Designing a nanobody against bacterial holo-[acyl-carrier-protein] synthase

Target sequence: MRVGCDIIAISRIEKIHSRHGKNFLDKFLNPKEQILIKNPATLAGLWAAKEAASKALGVGICELCSFFDIEISKDEKNAPKLKYSQKITKDFNITQTSLSISHDNGFAIAIVAVV

Starting nanobody sequence: QVQLVESGGGLVQAGGSLKVSCAASGRIDSSYYLAWFRQAPGKEREFVSGISYDGIAHYADSVKGRFTISRDNTKNTVSLQMDSLKPEDTAVYYCAAVQNPGVAYYLPLIYDYWGQGTQVTVSS

A model of the two together, with the target as the first chain:
């Protein structure tokens, strides 16, 4: 089992988004993921989730794993879900993924478990 | 609060080598990732190479194997040794700094501090 975790100040992500708008969003979120943004906290949560997912692989974002190799969605109970690209899933022999996102006191945290 | 000054740019023939350096001053500590970006006329600023305080380096695919980044934490300098230069490497090279960029080290949008740039011209 592999685990990745990330914590980020919501204000840091909000500042970048305020300055660069959709250009920033387009750098790390596909159109379906952009629909998930409800407020600055959810945006920071998406960022933390992608950082945590890359850390769970032990490599971070690099030529082997980009932001677009990681897709975040919601299930029917509105719980966050994470899926790696088919290439990454095969290369790391991934069979299961789990994602949890939390917000408190101006921070977003995400934890990703991979089996 | 962080100042960055590039040096070492110039004119070089294709196949040649050049070293650019960046002096960082002000409130710089071990949380800062130092990076080189470049911008050719009419193109967007693009990541070239970056290095963490602990020496973890990244390279754009277009320069991997030809460029070597190094960092001297005692002098707060970062250098980029550029070998086997090509005309397409012609650009203004910018030094940049950001705290804890995580996986987003290649995105110019997140960087807080930038130098003035140094011109590198590679003639055929």
């Amino acid at each position: 089992m592999r685990v990745g975790c990330d914590i980020i100040a919501i204000s840091r992500i909000e500042k970048i988004h305020s300055r660069h708008g959709k250009n920033f969003l387009d750098k790390f979120l596909n159109p379906k993921e952009q629909i998930l943004i409800k407020n600055p906290a959810t945006l920071a949560g998406l960022w933390a989730a992608k950082e945590a997912a890359s850390k769970a692989l032990g490599v971070g974002i690099c030529e082997l794993c980009s932001f677009f190799d990681i897709e975040i969605s919601k299930d029917e109970k509105n719980a966050p879900k994470l899926k790696y690209s088919q290439k990454i899933t095969k290369d790391f022999n991934i069979t299961q993924t789990s994602l949890s996102i939390s917000h408190d006191n101006g921070f977003a945290i995400a934890i990703v478990a991979v089996v | 609060q962080v100042q960055l000054v590039e040096s070492g740019g110039g004119l070089v023939q294709a196949g040649g080598s050049l070293k650019v350096s960046c002096a960082a001053s002000g409130r710089i500590d071990s949380s800062y990732y130092l990076a080189w970006f470049r911008q050719a006329p009419g193109k967007e600023r693009e990541f070239v190479s970056g290095i963490s305080y602990d020496g973890i380096a990244h390279y754009a695919d277009s320069v991997k194997g030809r460029f070597t980044i190094s960092r001297d934490n005692t002098k707060n300098t970062v250098s980029l040794q550029m070998d086997s230069l090509k005309p397409e490497d012609t650009a203004v090279y910018y030094c940049a700094a950001v705290q804890n960029p995580g996986v987003a080290y290649y995105l110019p949008l997140i960087y807080d501090y930038w130098g003035q740039g140094t011109q590198v011209t590679v003639s055929s």

The site on the synthase was mostly helical, combining charged residues (Arg12, Lys27, Glu51) with hydrophobic ones (Ile16, Trp47, Phe67) and a loop carrying Ile61 and Glu63. The starting nanobody reached it mainly through its third complementarity-determining region, CDR3. Residues are numbered sequentially along each chain, without an antibody numbering scheme. Every structure here, and every gain, loss or lack of change in binding, is a computational estimate rather than a measurement.

Each design was made from the best design so far and compared with it. Substitutions were always in the nanobody, and lay in CDR3 unless noted.

Design 1. The Tyr105Met/Leu109Tyr variant was predicted to bind less well than the starting nanobody. Tyr105 had only grazed the target's Cys62, whereas Leu109 had rested against His20 and Lys27. The variant could not be placed reliably on the target. A larger, more polar ring at 109 may have fitted poorly, but the two substitutions could not be judged separately, and neither was kept.

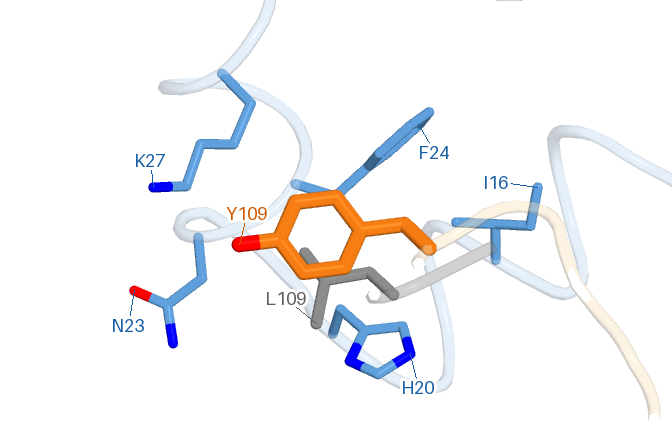
Leu109Tyr near the target's His20, Asn23, Phe24 and Lys27, with the old side chain in gray, the new one in orange and target residues in blue. Only one of the repeated predictions is pictured each time, with dashes for its possible hydrogen bonds; a bond that most other predictions lack is treated as absent in the text.

Design 2. Following Val98Ile/Ala104Ile, predicted binding was greatly reduced. Val98 had made only glancing contact with the target's Arg12, while the methyl group of Ala104 had nestled against Trp47 and Phe67. No dependable model of the complex emerged. Isoleucine may have been too large for the space beside those rings, although the substitution at 98 could also have contributed.

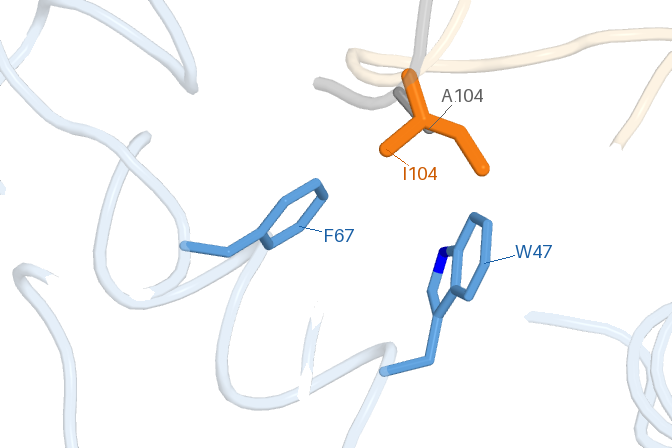
Ala104Ile beside the target's Trp47 and Phe67.

Design 3. When Leu107Ala was introduced, the complex was expected to be much weaker. Leu107 had lain against the target's Lys27, whose long hydrocarbon stem can serve as a nonpolar surface. With alanine, the binding position became uncertain. Because this substitution came alone, it suggested that the leucine's bulk was needed, either to cover the target or to support the loop.

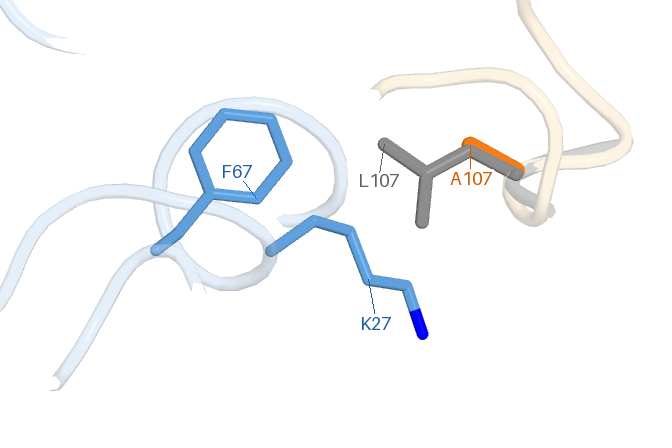
Leu107Ala laid onto the earlier design's pose, with the target's Lys27 and Phe67.

Design 4. The Pro101Ile/Val103Thr variant was judged beneficial for predicted binding. Pro101 had brushed the target's Arg12 and Glu51, and Ile101 made no lasting contact. Val103 had hydrogen-bonded to Glu51 through its backbone and packed against Glu51, Ile61 and Phe67. Thr103 kept that bond, added hydrogen bonds to Glu51 and the Ile61 backbone, and traded Phe67 for contact with Lys55 and Gly60. The nanobody's Ala104 also reached Ile61, while its Lys64 lost a salt bridge to Glu63 and its Gln99 a backbone bond to Arg12.

Threonine resembles valine in shape but carries a hydroxyl, which plausibly suited these polar neighbors, though the paired substitutions left the credit undivided. Both were carried forward in the new best design so far.

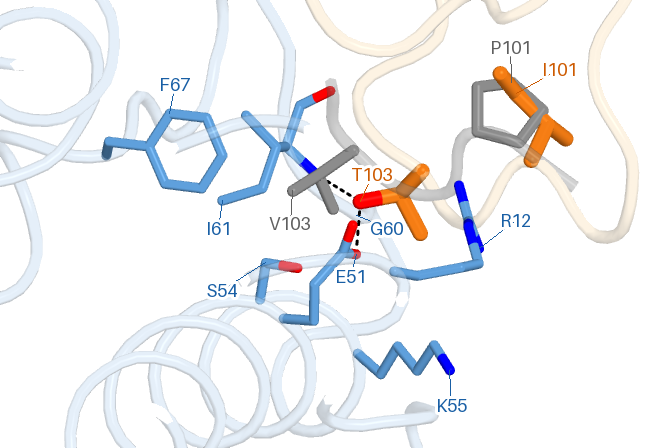
Val103Thr and Pro101Ile, with the target's Arg12, Glu51, Lys55, Gly60, Ile61 and Phe67.

Design 5. Following Ile56Asn/Asn100Asp, computed binding was essentially unaltered. Position 56, in CDR2, had no stable contact with the target as either residue. Asp100 made the same backbone hydrogen bond to the target's Arg12 as Asn100 had, and its negative charge found no salt bridge. A backbone contact can survive a change of side chain, which may explain the indifference. The pair was not retained.

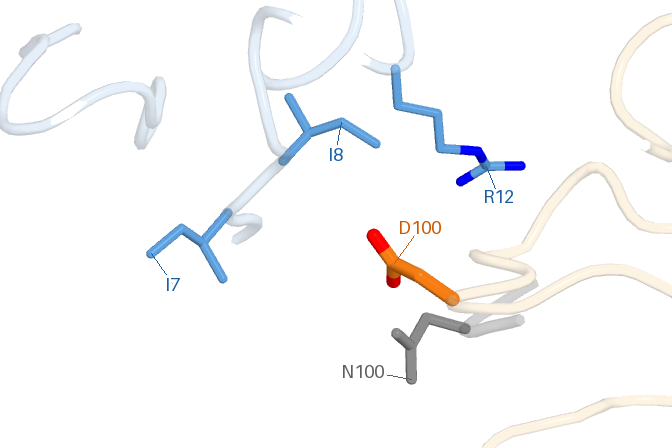
Asn100Asp near the target's Ile7, Ile8 and Arg12.

Design 6. With Ala104Ser in place, the modelled complex was weaker. Ala104 had touched the target's Trp47, Ile61 and Phe67. Serine stayed against the aromatic rings and gained a hydrogen bond to Glu51, but both it and the neighboring Thr103 lost their packing against Ile61. The new bond apparently did not repay the lost packing and the cost of putting a hydroxyl in hydrophobic surroundings.

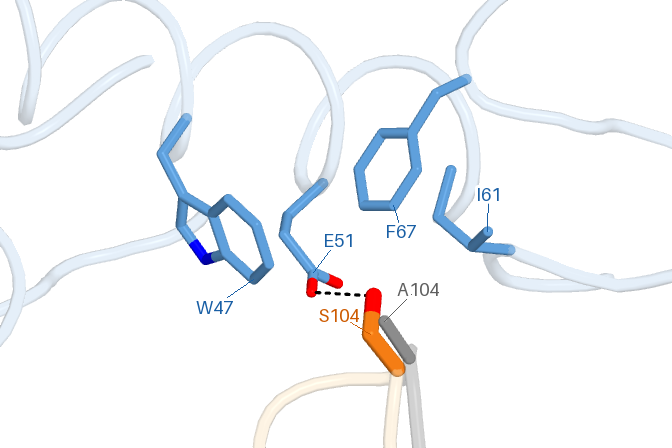
Ala104Ser among the target's Trp47, Glu51, Ile61 and Phe67.

Design 7. The Ala104Lys variant was predicted to be strongly detrimental. It exchanged the methyl group lying among the target's Trp47, Ile61 and Phe67 for a long, charged chain, and no trustworthy binding arrangement was found. The target's Glu51 offered an opposite charge nearby, but the space was probably too tight and too nonpolar for lysine.

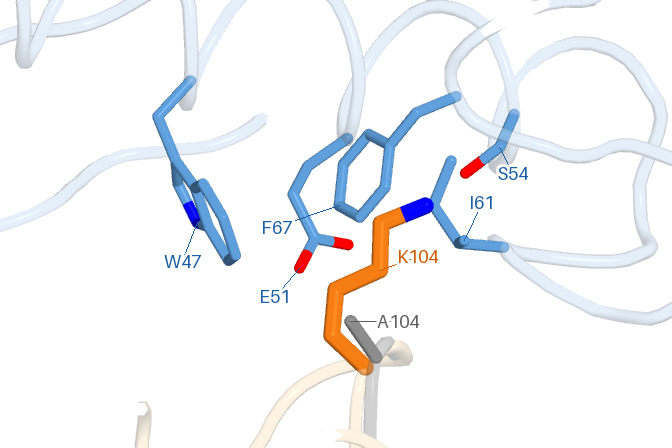
Ala104Lys laid onto the earlier design's pose, with the target's Trp47, Glu51, Ser54, Ile61 and Phe67.

Design 8. Following Ala104His/Leu109Tyr, predicted binding fell sharply. In the best design so far, Ala104 occupied its hydrophobic niche and Leu109 lay against the target's His20, Asn23, Phe24 and Lys27. With rings at both positions, the nanobody had no well-defined placement. Crowding at either could have been responsible, and each had already been enlarged in designs that fared poorly.

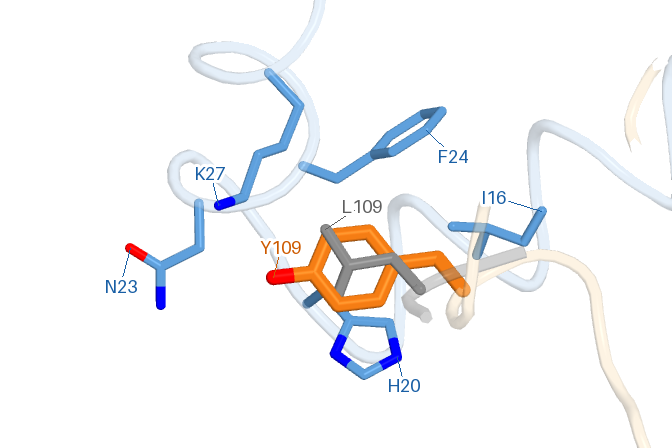
Leu109Tyr with the target's Ile16, His20, Asn23, Phe24 and Lys27.

Design 9. When Ala104Ser/Leu109Phe was introduced, the predicted complex was far weaker. Ser104 again bonded to the target's Glu51, but of alanine's packing partners it kept only Trp47, and Thr103 lost its packing against Glu51 and Ile61. Phe109 touched the same residues as leucine had. Since serine alone had cost less in design 6, phenylalanine seemed to add to the damage, perhaps by displacing the rest of the loop.

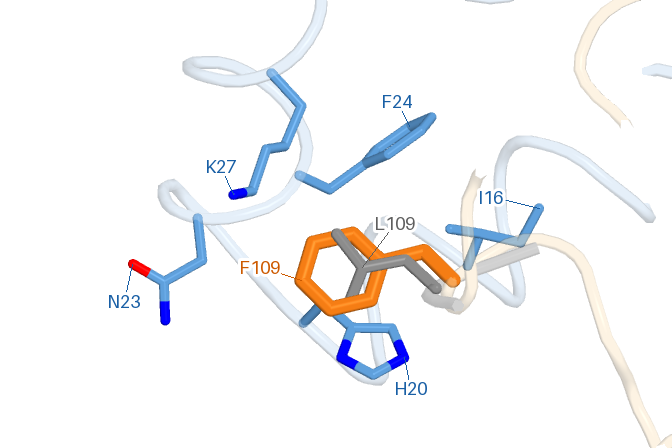
Leu109Phe against the target's His20, Asn23, Phe24 and Lys27.

Design 10. The verdict on Pro108Tyr was a predicted improvement. Pro108 had made no sustained contact, whereas Tyr108 hydrogen-bonded to the target's Asn23. Backbone hydrogen bonds also appeared from the nanobody's Gln99 to Arg12, Leu109 to His20 and Tyr111 to Arg19, although Thr103 no longer packed against Ile61. Besides supplying a polar contact, replacing the rigid proline may have let the loop settle more closely along the helical surface. Tyr108 joined Ile101 and Thr103 in the new best design so far.

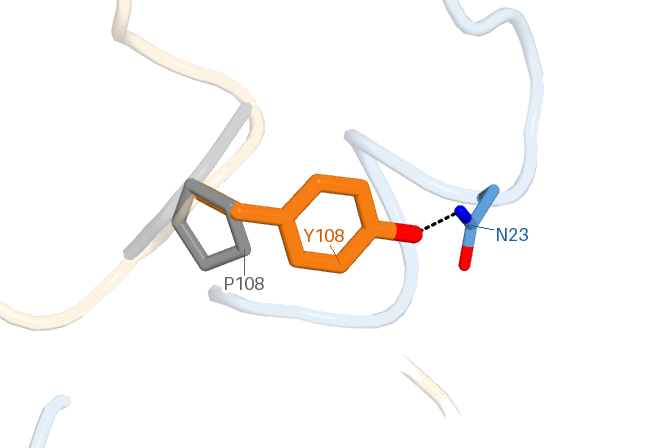
Pro108Tyr and the target's Asn23.

Design 11. Following Asp112Tyr, binding was computed to be much reduced. Asp112 had formed salt bridges with the target's Lys15 and Arg19. Tyrosine removed the negative charge and added bulk, and the complex could no longer be modelled with confidence. The likeliest reading was that this basic patch needed a compact acidic partner.

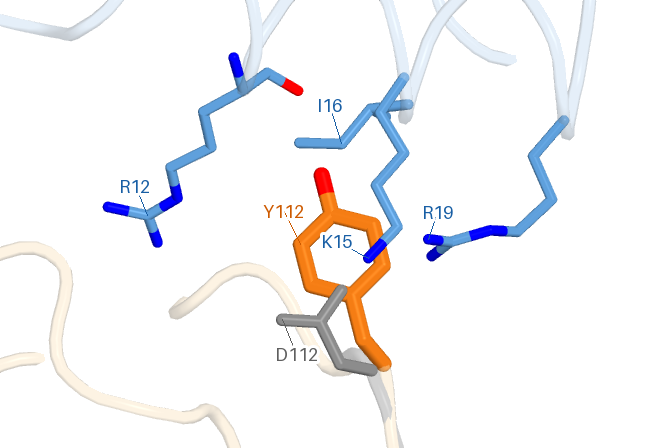
Asp112Tyr laid onto the earlier design's pose, with the target's Arg12, Lys15, Ile16 and Arg19.

Design 12. With Thr103Ile, the expected complex was far weaker. Isoleucine kept the backbone bond to the target's Glu51 but lost threonine's other hydrogen bonds, to Glu51 and the Ile61 backbone, and packed against Ser54 and Phe67 instead. The nanobody shifted, and its Gln99 and Asn100 let go of Arg12. The move also separated its framework Asp61 from the like-charged Glu63, but that relief was evidently outweighed. A larger side chain without a hydroxyl seemed ill suited to this polar spot.

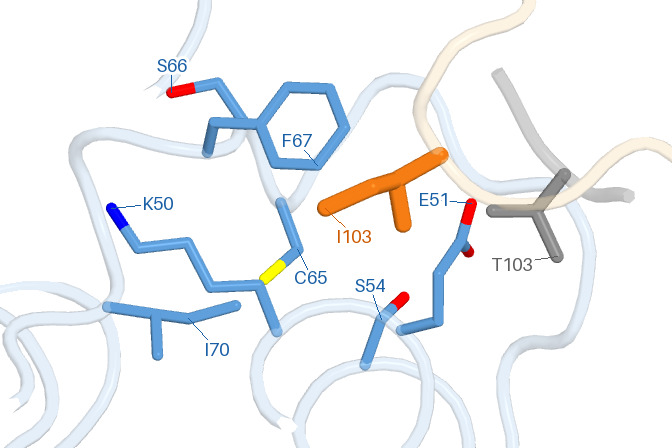
Thr103Ile near the target's Glu51, Ser54 and Phe67.

Design 13. The Asn100Pro/Tyr106Val variant came out as strongly detrimental to predicted binding. Asn100 had made a backbone hydrogen bond to the target's Arg12, and Tyr106 had leaned on Ile61. The variant yielded no reliable complex. Proline restricts the backbone and lacks an amide hydrogen, while valine has much less reach than tyrosine, so either substitution could have unseated the loop.

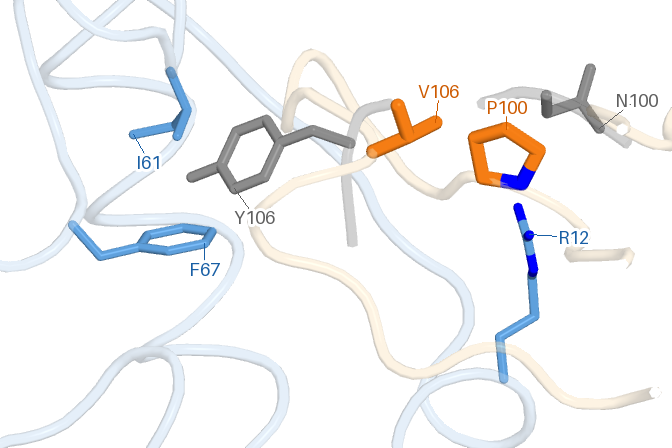
Tyr106Val and Asn100Pro, with the target's Arg12, Ile61 and Phe67.

Design 14. Following Tyr111Phe, predicted binding was about the same. Phenylalanine preserved the backbone hydrogen bond to the target's Arg19, although the bond from the nanobody's Gln99 to Arg12 disappeared. The tyrosine hydroxyl thus appeared dispensable, consistent with a residue that met the target through its main chain. With nothing gained, Tyr111 stayed.

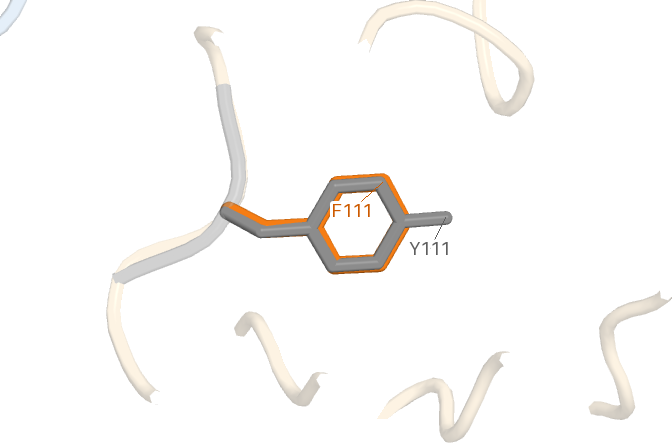
Tyr111Phe, with no target residue close enough to be drawn.

Design 15. When Thr103Gly/Leu109Phe was introduced, the modelled complex was much weaker. Of threonine's contacts, Gly103 retained only the backbone bond to the target's Glu51. Phe109 kept leucine's packing partners and added Ile16, but lost the backbone bond to His20. The nanobody's Gln99 and Asn100 released Arg12, and Ala104 left Ile61. New hydrogen bonds from framework Glu44 to Asn23 and from the Ile110 backbone to Arg12 did not compensate. Emptying position 103 was a plausible cause, but phenylalanine may have shared the blame.

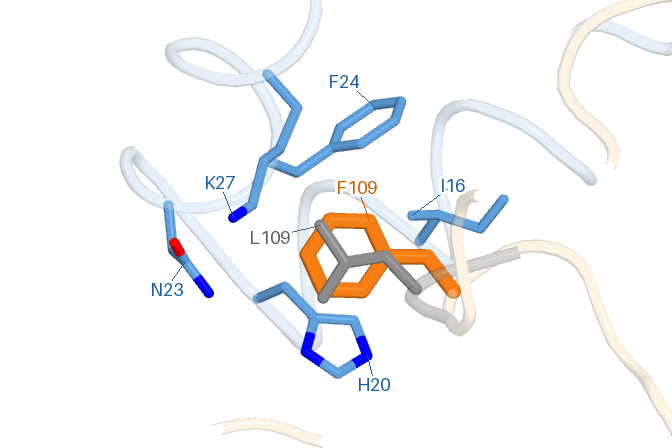
Leu109Phe among the target's Ile16, His20, Asn23, Phe24 and Lys27.

Design 16. The Tyr111Ser variant was judged highly detrimental to predicted binding. Serine lost the backbone bond to the target's Arg19, and its neighbors suffered too: Leu109 lost its bond to His20, and Asp112 its salt bridges to Lys15 and Arg19. Since phenylalanine had been tolerated, the aromatic ring probably braced this stretch of CDR3, holding other residues in position to bind.

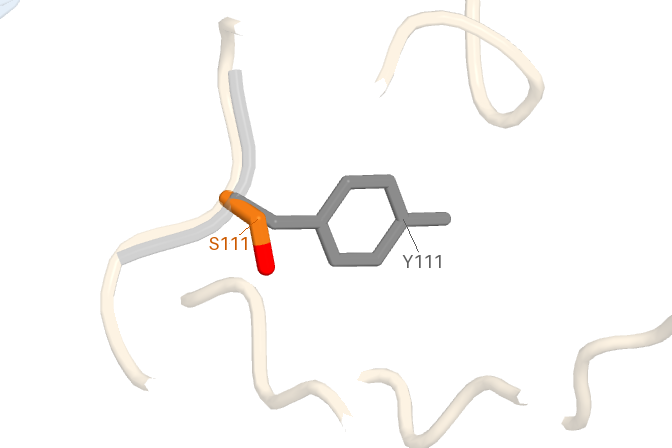
Tyr111Ser, with no target residue near enough to be shown.

Design 17. Following Leu107Ile, computed binding was reduced. In the best design so far, Leu107 packed against the target's Trp47 and Phe67, but isoleucine reached only Phe67. The backbone bonds from Gln99 to Arg12 and Tyr111 to Arg19 also vanished. The two side chains are equal in size, but isoleucine branches closer to the backbone. Together with design 3, this suggested that both bulk and shape mattered.

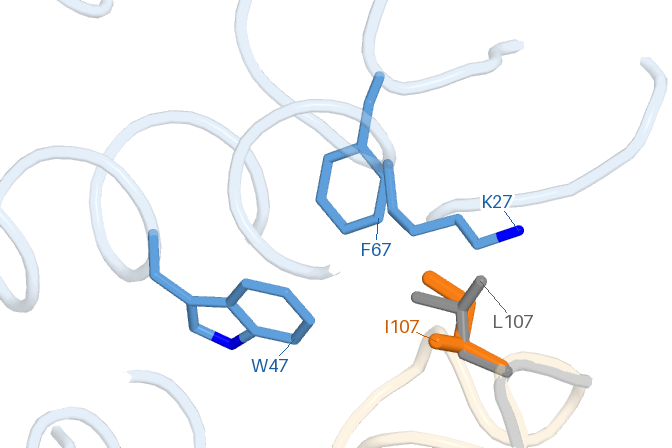
Leu107Ile with the target's Lys27, Trp47 and Phe67.

Design 18. When Thr103Val restored the original residue, the complex was predicted to be weaker. Valine kept the backbone bond and packing with the target's Glu51, but lost the other hydrogen bonds and touched Ser54 and Cys62 in place of Lys55 and Gly60. The nanobody's Tyr106 gained contact with Phe67, while Ala104 lost Ile61 and Tyr111 lost Arg19. This swap of a hydroxyl for a methyl group supported the view that threonine had contributed to the gain in design 4.

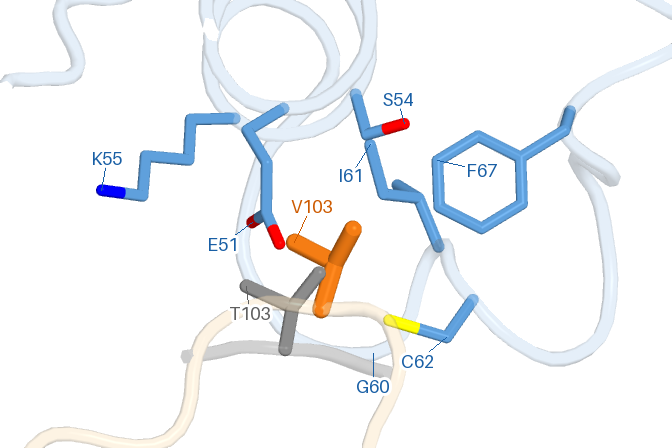
Thr103Val near the target's Glu51, Ser54, Lys55, Gly60, Ile61 and Cys62.

The best design overall was design 10, carrying Pro101Ile/Val103Thr/Pro108Tyr. It was predicted to bind far better than the starting nanobody, with a confidently modelled interface.

Final nanobody sequence: QVQLVESGGGLVQAGGSLKVSCAASGRIDSSYYLAWFRQAPGKEREFVSGISYDGIAHYADSVKGRFTISRDNTKNTVSLQMDSLKPEDTAVYYCAAVQNIGTAYYLYLIYDYWGQGTQVTVSS

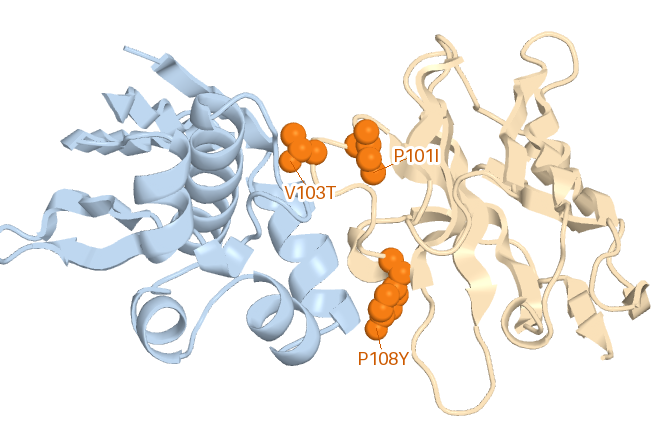
The final complex, with the target in pale blue, the nanobody in pale orange and the side chains that differ from the start as orange spheres.

For this target, the predictions favored a CDR3 with closely fitted side chains. They preferred threonine at nanobody position 103, hydrogen-bonding to the target's Glu51 and Ile61 backbone, and a small, nonpolar alanine at 104 among Trp47, Ile61 and Phe67. Leucine suited both 107, against Trp47 and Phe67, and 109, along His20, Asn23, Phe24 and Lys27. Tyrosine at 108 reached Asn23, an aromatic ring at 111 appeared to support the loop, and aspartate at 112 paired with Lys15 and Arg19. Backbone bonds to Arg12, packing by Tyr106 and Ile110, and a framework salt bridge from Glu44 to Lys27 rounded out the interface. Ile101 was never tested alone, so its value remained unknown.

The predictions argued against removing the hydroxyl at 103, adding bulk or polarity at 104, shortening or rebranching 107, dropping the ring at 111 and replacing the acid at 112. Aromatic residues at 109 also fared poorly, though always alongside another substitution. A new contact was favored only when the loop's existing fit largely survived it.